Refining a nanobody against a bacterial helix-turn-helix protein

The target was a helix-turn-helix protein, or possibly one domain of it, from the Rhizobium/Agrobacterium group. Its site combined helical surface, a short strand and neighbouring loops.

Target sequence: MITAAQIRGARAMIGLSLEELSTASNLPVSAVAAVETEDAAPASNIVHALKAALEAHGIVFLASGNLDAGGPGIRLKLRDDEDDGIRPENLNSTNDD

Starting nanobody: QVQLQESGGGLVQAGGSLRLSCAASGRTSSLMAMGWFRQAPGKEREFVATVFLISGFLVYADFVKGRFTLSRDNAKNMVYLQMNSLKPEDTAVYYCGARRFALGVRNPSEYDYWGQGTQVTVSS

This is the structural model for those sequences.
């Protein structure tokens, strides 16, 4: 399960207010604030909604407990340029020049 | 590479309306967000509004206060800023910006691509 710190960090990286994240996740502002302030163990459905909203806005949450490069983290999603790039078989350009 | 071209600026009397357009071309599928900033002479580039291109979620600066509406046409890679109830304080060059990462959506230093700007002048 992702942590309050990861949620706070992700929101800060994007630059969304609590109110904006509330709107994006369809949660009351109080619910978002409670998760971020660690007032109590958050309900899993609330954490899931926040995670989904942040992922839809370009966040990738890095799993905790993985022995890869360290503990839990966050990173920014990179979109590939599929719609106007060269196809995998090294085909012709799709531009109209 | 992404190219952005603004249009729709001009001279309007206070209380009037203008609609700005931004056309994106090139590798537009790599973009996470597109938005508008403005810059008055001698001032820093100021955030106006942005849209997240996947979700459609909109973010506005506080001074907008419902006067401006950001919209988009995904099929045409167009973003529009409808500006109503214009005030002389809205006079500025308006820039379309676009970004590949969802980092600091209000921060102009985090935008990867910019148009050349379109002048909006609101007479008193």
């Amino acid at each position: 399960m992702i942590t309050a710190a990861q949620i706070r960090g992700a929101r800060a990286m994007i630059g969304l207010s609590l109110e904006e994240l509330s709107t994006a996740s369809n949660l009351p502002v109080s619910a978002v604030a409670a998760v971020e302030t660690e007032d109590a163990a958050p309900a899993s459905n609330i954490v899931h909604a926040l995670k989904a909203a942040l992922e839809a806005h370009g966040i990738v949450f890095l799993a905790s407990g993985n022995l890869d490069a360290g503990g839990p983290g966050i990173r920014l999603k990179l979109r590939d340029d599929e719609d106007d790039g060269i196809r995998p078989e090294n085909l012709n350009s799709t531009n109209d020049d | 590479q992404v190219q952005l071209q603004e249009s729709g600026g001009g001279l309007v009397q206070a209380g009037g309306s203008l609609r700005l357009s931004c056309a994106a071309s090139g590798r537009t599928s790599s973009l996470m967000a597109m938005g508008w900033f403005r810059q008055a002479p001698g001032k820093e580039r100021e955030f106006v509004a942005t849209v997240f291109l996947i979700s459609g979620f909109l973010v506005y600066a506080d001074f907008v206060k419902g006067r401006f509406t950001l919209s988009r046409d995904n099929a045409k890679n167009m973003v529009y800023l409808q500006m109503n109830s214009l005030k002389p304080e809205d006079t500025a060059v308006y820039y379309c910006g676009a970004r590949r990462f969802a980092l600091g959506v209000r921060n102009p230093s985090e935008y990867d691509y910019w148009g050349q700007g379109t002048q909006v002048t609101v007479s008193s």

Numbering runs sequentially along each chain, without an antibody scheme. Every structure and outcome here is a prediction, with no measured affinity behind it.

In the starting model, the nanobody's CDR1 lay near the target's Arg79, CDR2 covered Glu20 and His57, and CDR3 ran past Met13, Ile14 and Leu76. Each round made edits to the nanobody and compared the result with the incumbent, the best design so far.

Round 1 made Val105Ile in CDR3, and the design ranked better. Both residues packed on the target's Ile14 and hydrogen-bonded to it backbone to backbone. Isoleucine keeps valine's branched shape, and its extra carbon may have filled this hydrophobic contact more fully. Although the binder's Arg27 left the target's Asp84, this became the incumbent.

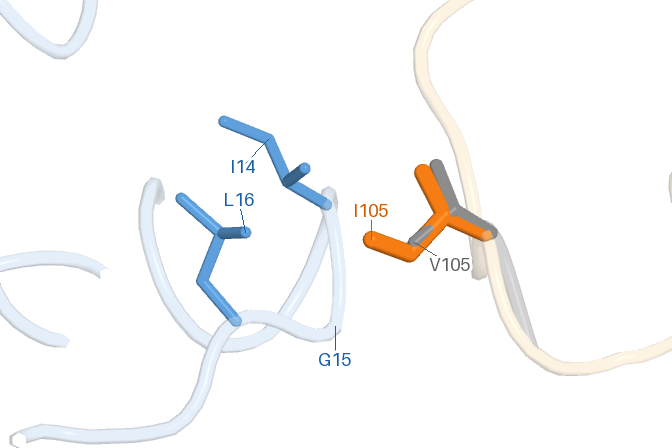
Val105Ile beside target Ile14, Gly15 and Leu16, with the old side chain gray, the new orange and the target blue. These views use one predicted model apiece and draw its polar contacts as dashes; the description keeps to bonds found in a majority of the models.

In round 2, Leu53Phe/Leu103Asp ranked far worse. Position 53 in CDR2 only grazed the target's Arg79 either way. In CDR3, Leu103 had packed on the target's Met13 and Leu76, whereas aspartate kept only Leu76. A charge on this greasy patch was plausibly costly, though neither edit was tested alone.

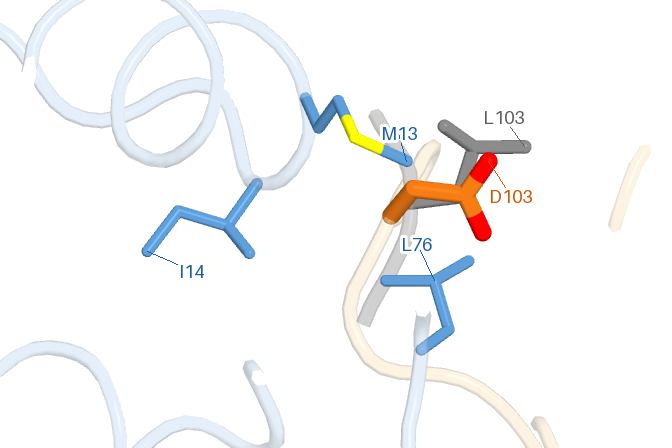
Leu103Asp with target Met13, Ile14 and Leu76.

Round 3 tried Ser30Ile in CDR1, leaving predicted binding about level. Serine had brushed the target's Arg79, and isoleucine brushed Asp80 as well, but these charged neighbours offered little hydrophobic surface.

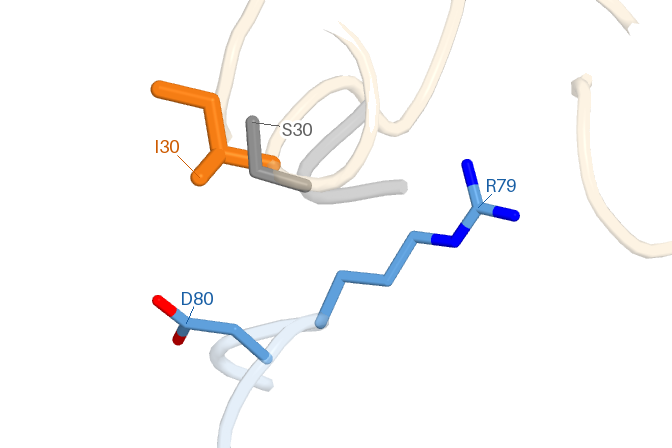
Ser30Ile near target Arg79 and Asp80.

Ser30Ala, in round 4, also ranked about the same. Alanine lay at the fringe of the same target residues, suggesting that serine's hydroxyl had contributed little.

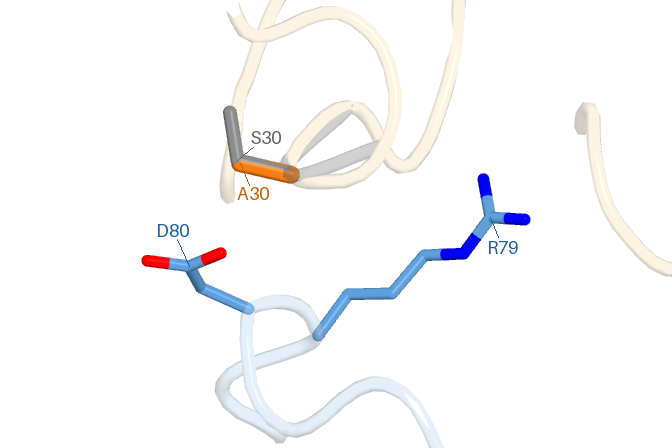
Ser30Ala near target Arg79 and Asp80, with the old binder laid onto the new pose.

With Ser30Arg in round 5, the modelled interaction was essentially unchanged. The arginine formed a salt bridge with the target's Asp81, while the binder's Arg27 lost its bridge to Glu82. Position 30 appeared indifferent to side-chain chemistry, and serine stayed.

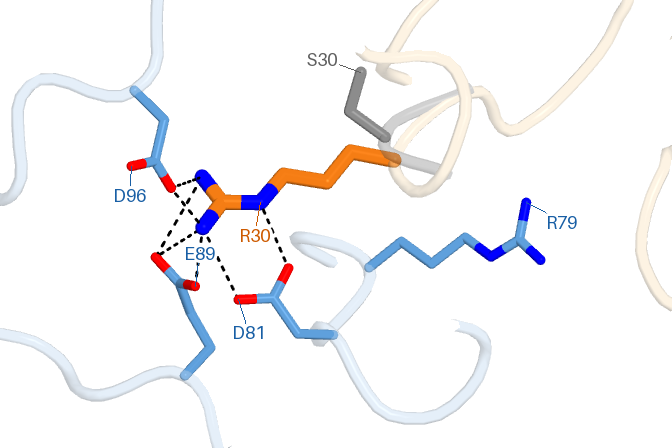
Ser30Arg with target Arg79, Asp81, Glu89 and Asp96, the old binder laid onto the new pose.

Round 6 combined Arg27His/Ile105Asp and gave a far poorer predicted binder. No reliable complex emerged. Histidine, short and mostly neutral, could hardly replace the salt bridge from CDR1 to the target's Glu82, while aspartate would bring a charge against its Ile14. Losing that bridge had been tolerated before, which cast more suspicion on Asp105.

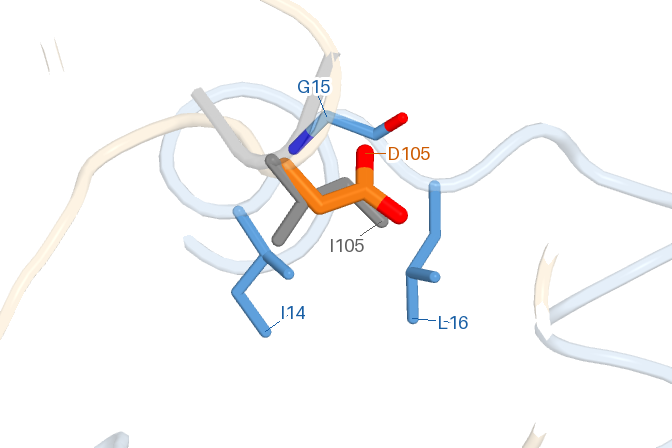
Ile105Asp near target Ile14, Gly15 and Leu16, with the variant laid onto the earlier design's pose.

In round 7, Val59Trp/Ile105Leu was predicted to diminish binding sharply. Val59 in CDR2 had rested on the target's Glu20, and Ile105 on its Ile14, but the variant's placement was uncertain. Tryptophan's bulk, leucine's different branching or both may have spoiled the fit.

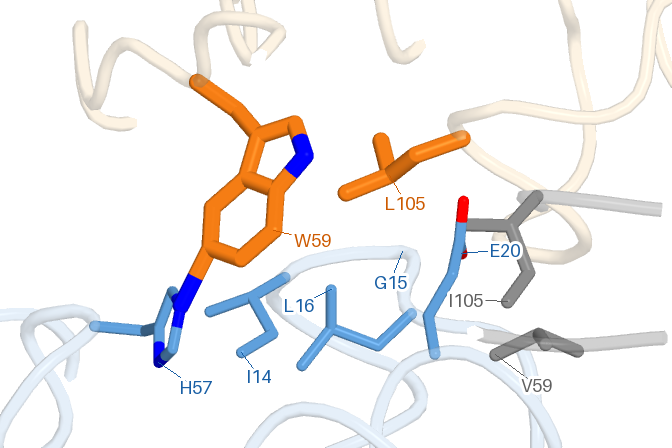
Val59Trp and Ile105Leu with target Ile14, Gly15, Leu16, Glu20 and His57.

Round 8, Gly104Ile/Ile105Met, ranked far worse. The original CDR3 residues had paired their backbone with the target's Met13 and Ile14, and the variant could not be placed with confidence. A branched residue at 104 or a longer, flexible one at 105 might have disturbed that pairing.

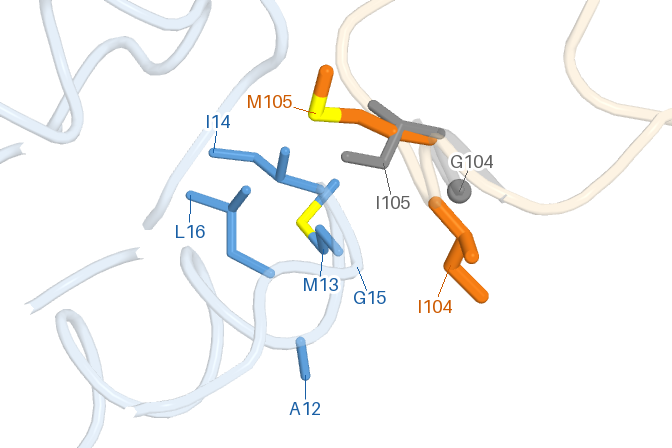
Gly104Ile and Ile105Met by target Ala12 through Leu16, with the variant laid onto the earlier design's pose.

Val59His in round 9 made little difference to predicted binding. Where valine had packed only on the target's Glu20, histidine also reached Leu16 and hydrogen-bonded to His57. Elsewhere, contacts were traded: the binder's Ser55 gained the target's Ala56, while its Phe52 lost Ile14. The changes perhaps cancelled, and valine stayed.

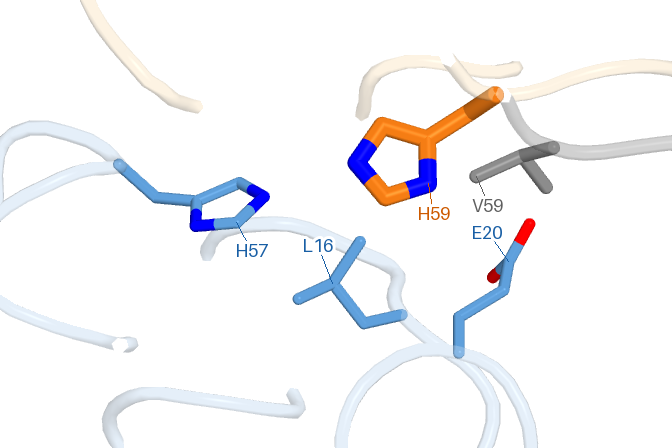
Val59His with target Leu16, Glu20 and His57.

Round 10 introduced Ser29Asp in CDR1, which ranked level with the incumbent. Both residues made a backbone hydrogen bond to the target's Arg79, and the new negative charge formed no salt bridge. The edit was not kept.

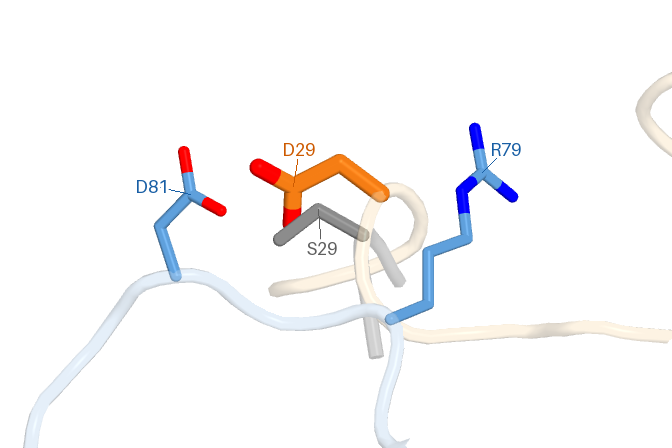
Ser29Asp near target Arg79 and Asp81.

In round 11, Gly104Asn was predicted to boost binding. Asparagine kept glycine's backbone hydrogen bonds to the target's Met13 and Ile14 and added nothing, so contacts did not explain the gain. It readily adopts glycine-like backbone angles and may have steadied the loop. The design became the incumbent, despite losing the bridge from Arg27 to the target's Glu82.

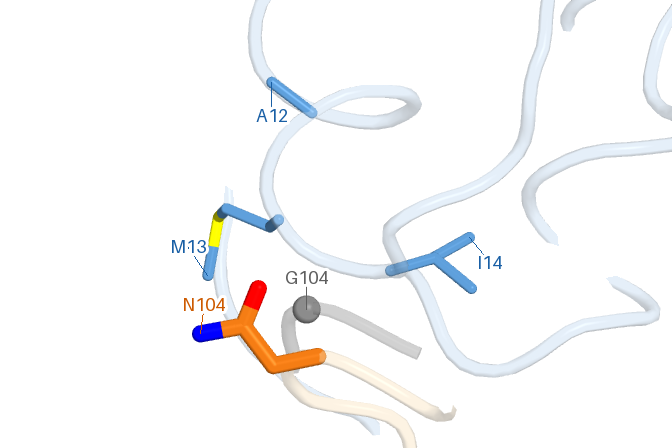
Gly104Asn beside target Ala12, Met13 and Ile14.

Round 12 paired Met32Val/Ile105Val, and the modelled interaction became much weaker. No dependable pose was found. Met32 in CDR1 had stretched across the target's Gly58, Lys77 and Arg79, a reach valine lacks. Since Val105 had sat against the target's Ile14 in the starting design, shortening residue 32 was the likelier problem, though it was not isolated.

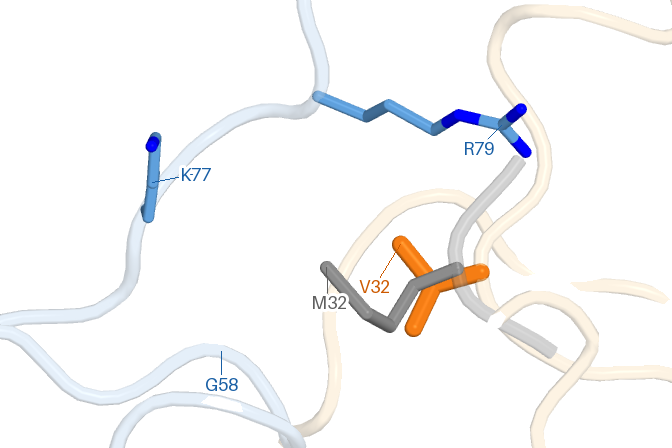
Met32Val with target Gly58, Lys77 and Arg79.

Val59Tyr, in round 13, ranked worse. Like histidine earlier, tyrosine packed on the target's Leu16, Glu20 and His57 and hydrogen-bonded to the last. This time, however, the binder's Ser55 lost its hold on His57, and Phe52 again left Ile14. The larger ring may have crowded its CDR2 neighbours.

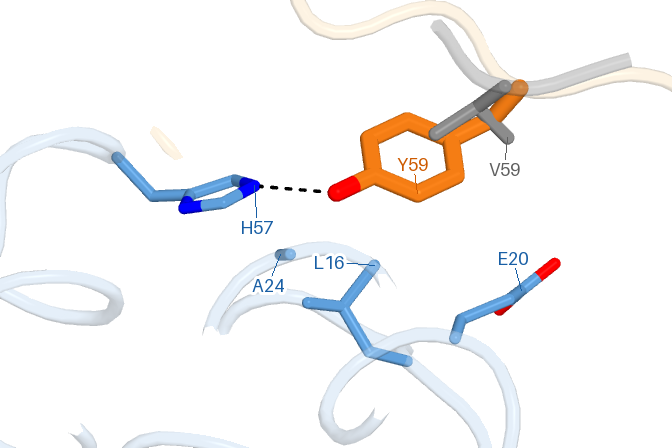
Val59Tyr with target Leu16, Glu20, Ala24 and His57.

Round 14 made Phe57Tyr/Ala102Ile, a much poorer predicted binder. In CDR2, tyrosine retained phenylalanine's packing on the target's Glu20, Thr23, Ala24 and His57, adding a hydrogen bond to the Glu20 backbone. In CDR3, alanine had skimmed the surface, whereas isoleucine pressed on the target's Ile14 and His57. The binder's Ser55 and Val59 lost packing, so added bulk at either position may have wedged the surfaces apart.

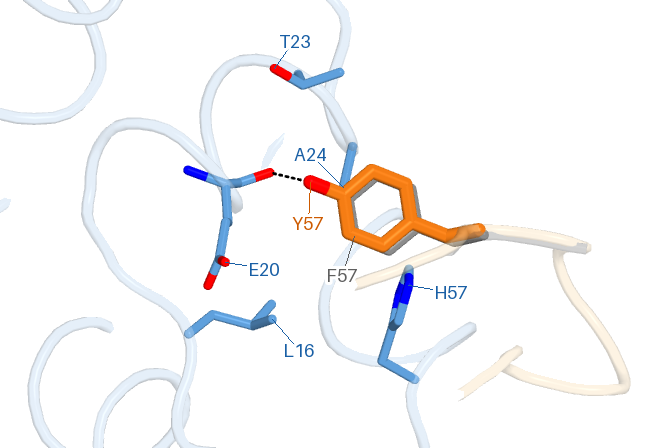
Phe57Tyr with target Leu16, Glu20, Thr23, Ala24 and His57.

In round 15, Phe52Tyr alone was predicted to diminish binding greatly. This CDR2 ring had packed on the target's Ile14 and His57, and with a hydroxyl added, no convincing complex formed. The spot probably lacked room or a partner for a buried polar group.

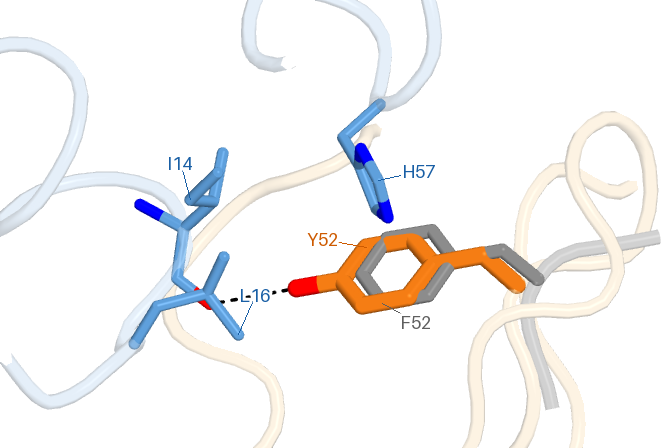
Phe52Tyr with target Ile14, Leu16 and His57.

Ser29Lys/Asn104Phe ranked far worse in round 16. Lysine made a backbone hydrogen bond to the target's Arg79, which serine by then only grazed. Phenylalanine kept the backbone bonds to the target's Met13 and Ile14 and added packing on Met13. These contacts left the decline unexplained.

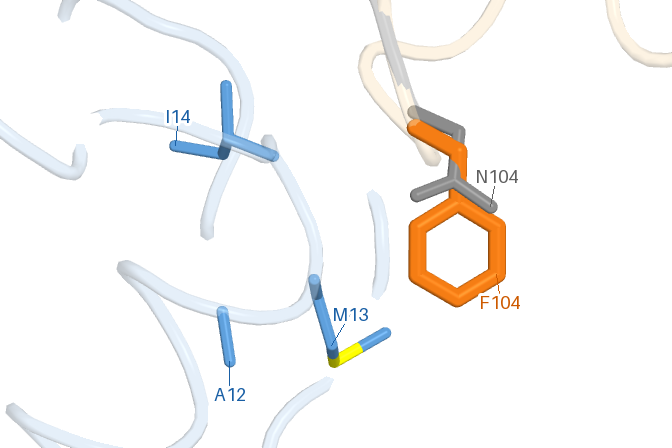
Asn104Phe beside target Ala12, Met13 and Ile14.

Round 17 tested Arg106Gly in CDR3, and the modelled interaction weakened drastically. Arginine had hydrogen-bonded to the backbone of the target's Gly15 and formed a salt bridge with Glu20. Glycine has no side chain for either job, and the pose became unreliable, suggesting that Arg106 was an anchor.

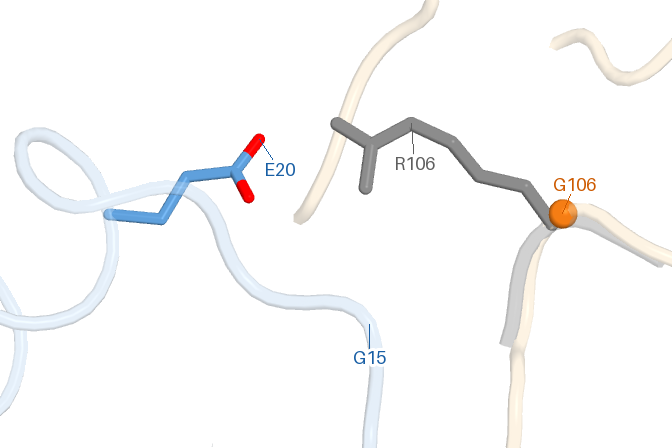
Arg106Gly near target Gly15 and Glu20, with the variant laid onto the earlier design's pose.

In round 18, Ser55Gly/Ile105Asn gave a far poorer predicted binder. Its position on the target was unresolved. The edits removed the CDR2 serine that hydrogen-bonded to the target's His57 and replaced the hydrophobic partner of its Ile14 with a polar amide. Either could have been responsible.

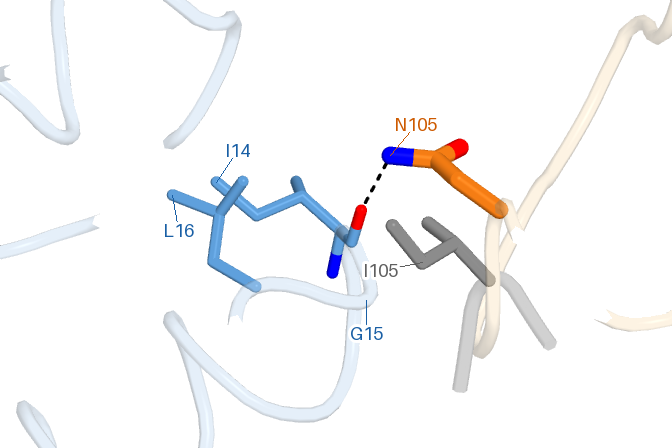
Ile105Asn near target Ile14, Gly15 and Leu16.

Round 19 combined Ile54Lys/Phe101Leu, and the modelled interaction grew stronger. In CDR2, isoleucine had packed on the target's Arg79, which lysine scarcely met. In CDR3, leucine kept phenylalanine's packing on the target's Leu76 and Leu78 but released Lys77, while the binder's Phe52 lost Ile14. Leucine may have fitted the strand better, or lysine may have suited an exposed position, but the thinner contacts explained little. Both edits were kept.

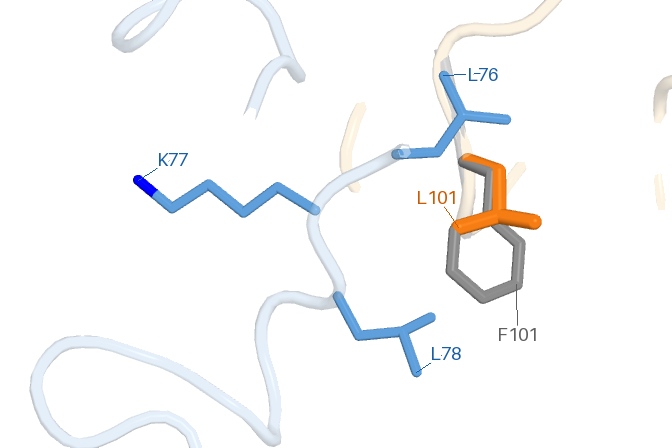
Phe101Leu with target Leu76, Lys77 and Leu78.

That design was the best overall. Carrying Ile54Lys/Phe101Leu/Gly104Asn/Val105Ile, it ranked far better than the start and had a confidently predicted interface.

Final nanobody: QVQLQESGGGLVQAGGSLRLSCAASGRTSSLMAMGWFRQAPGKEREFVATVFLKSGFLVYADFVKGRFTLSRDNAKNMVYLQMNSLKPEDTAVYYCGARRLALNIRNPSEYDYWGQGTQVTVSS

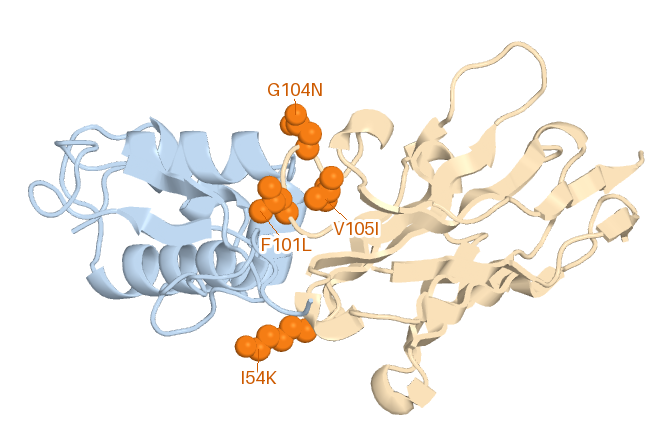
The final complex, with the target pale blue, the binder pale orange and side chains that differ from the start as orange spheres.

For this target, the predictions favored a CDR3 whose backbone paired with Met13 and Ile14, with asparagine at binder position 104 and isoleucine at 105. Beside them, leucines at 101 and 103 covered the target's Met13, Leu76 and Leu78, and Arg106 held its Gly15 and Glu20. Around the target's His57, they favored the binder's Phe52, Ser55 and Phe57, with a modest side chain at 59. The binder's long Met32 spanned the target's Gly58, Lys77 and Arg79, while positions 29 and 30 offered little gain.

The clearest things to avoid were a hydroxyl on the binder's Phe52, removal of Arg106 and tyrosine at 59. Paired edits also cautioned, less certainly, against polar residues at 103 or 105, large hydrophobic ones at 102 or 104, and shortening Met32. Preserving the close fit counted for more in these predictions than adding contacts.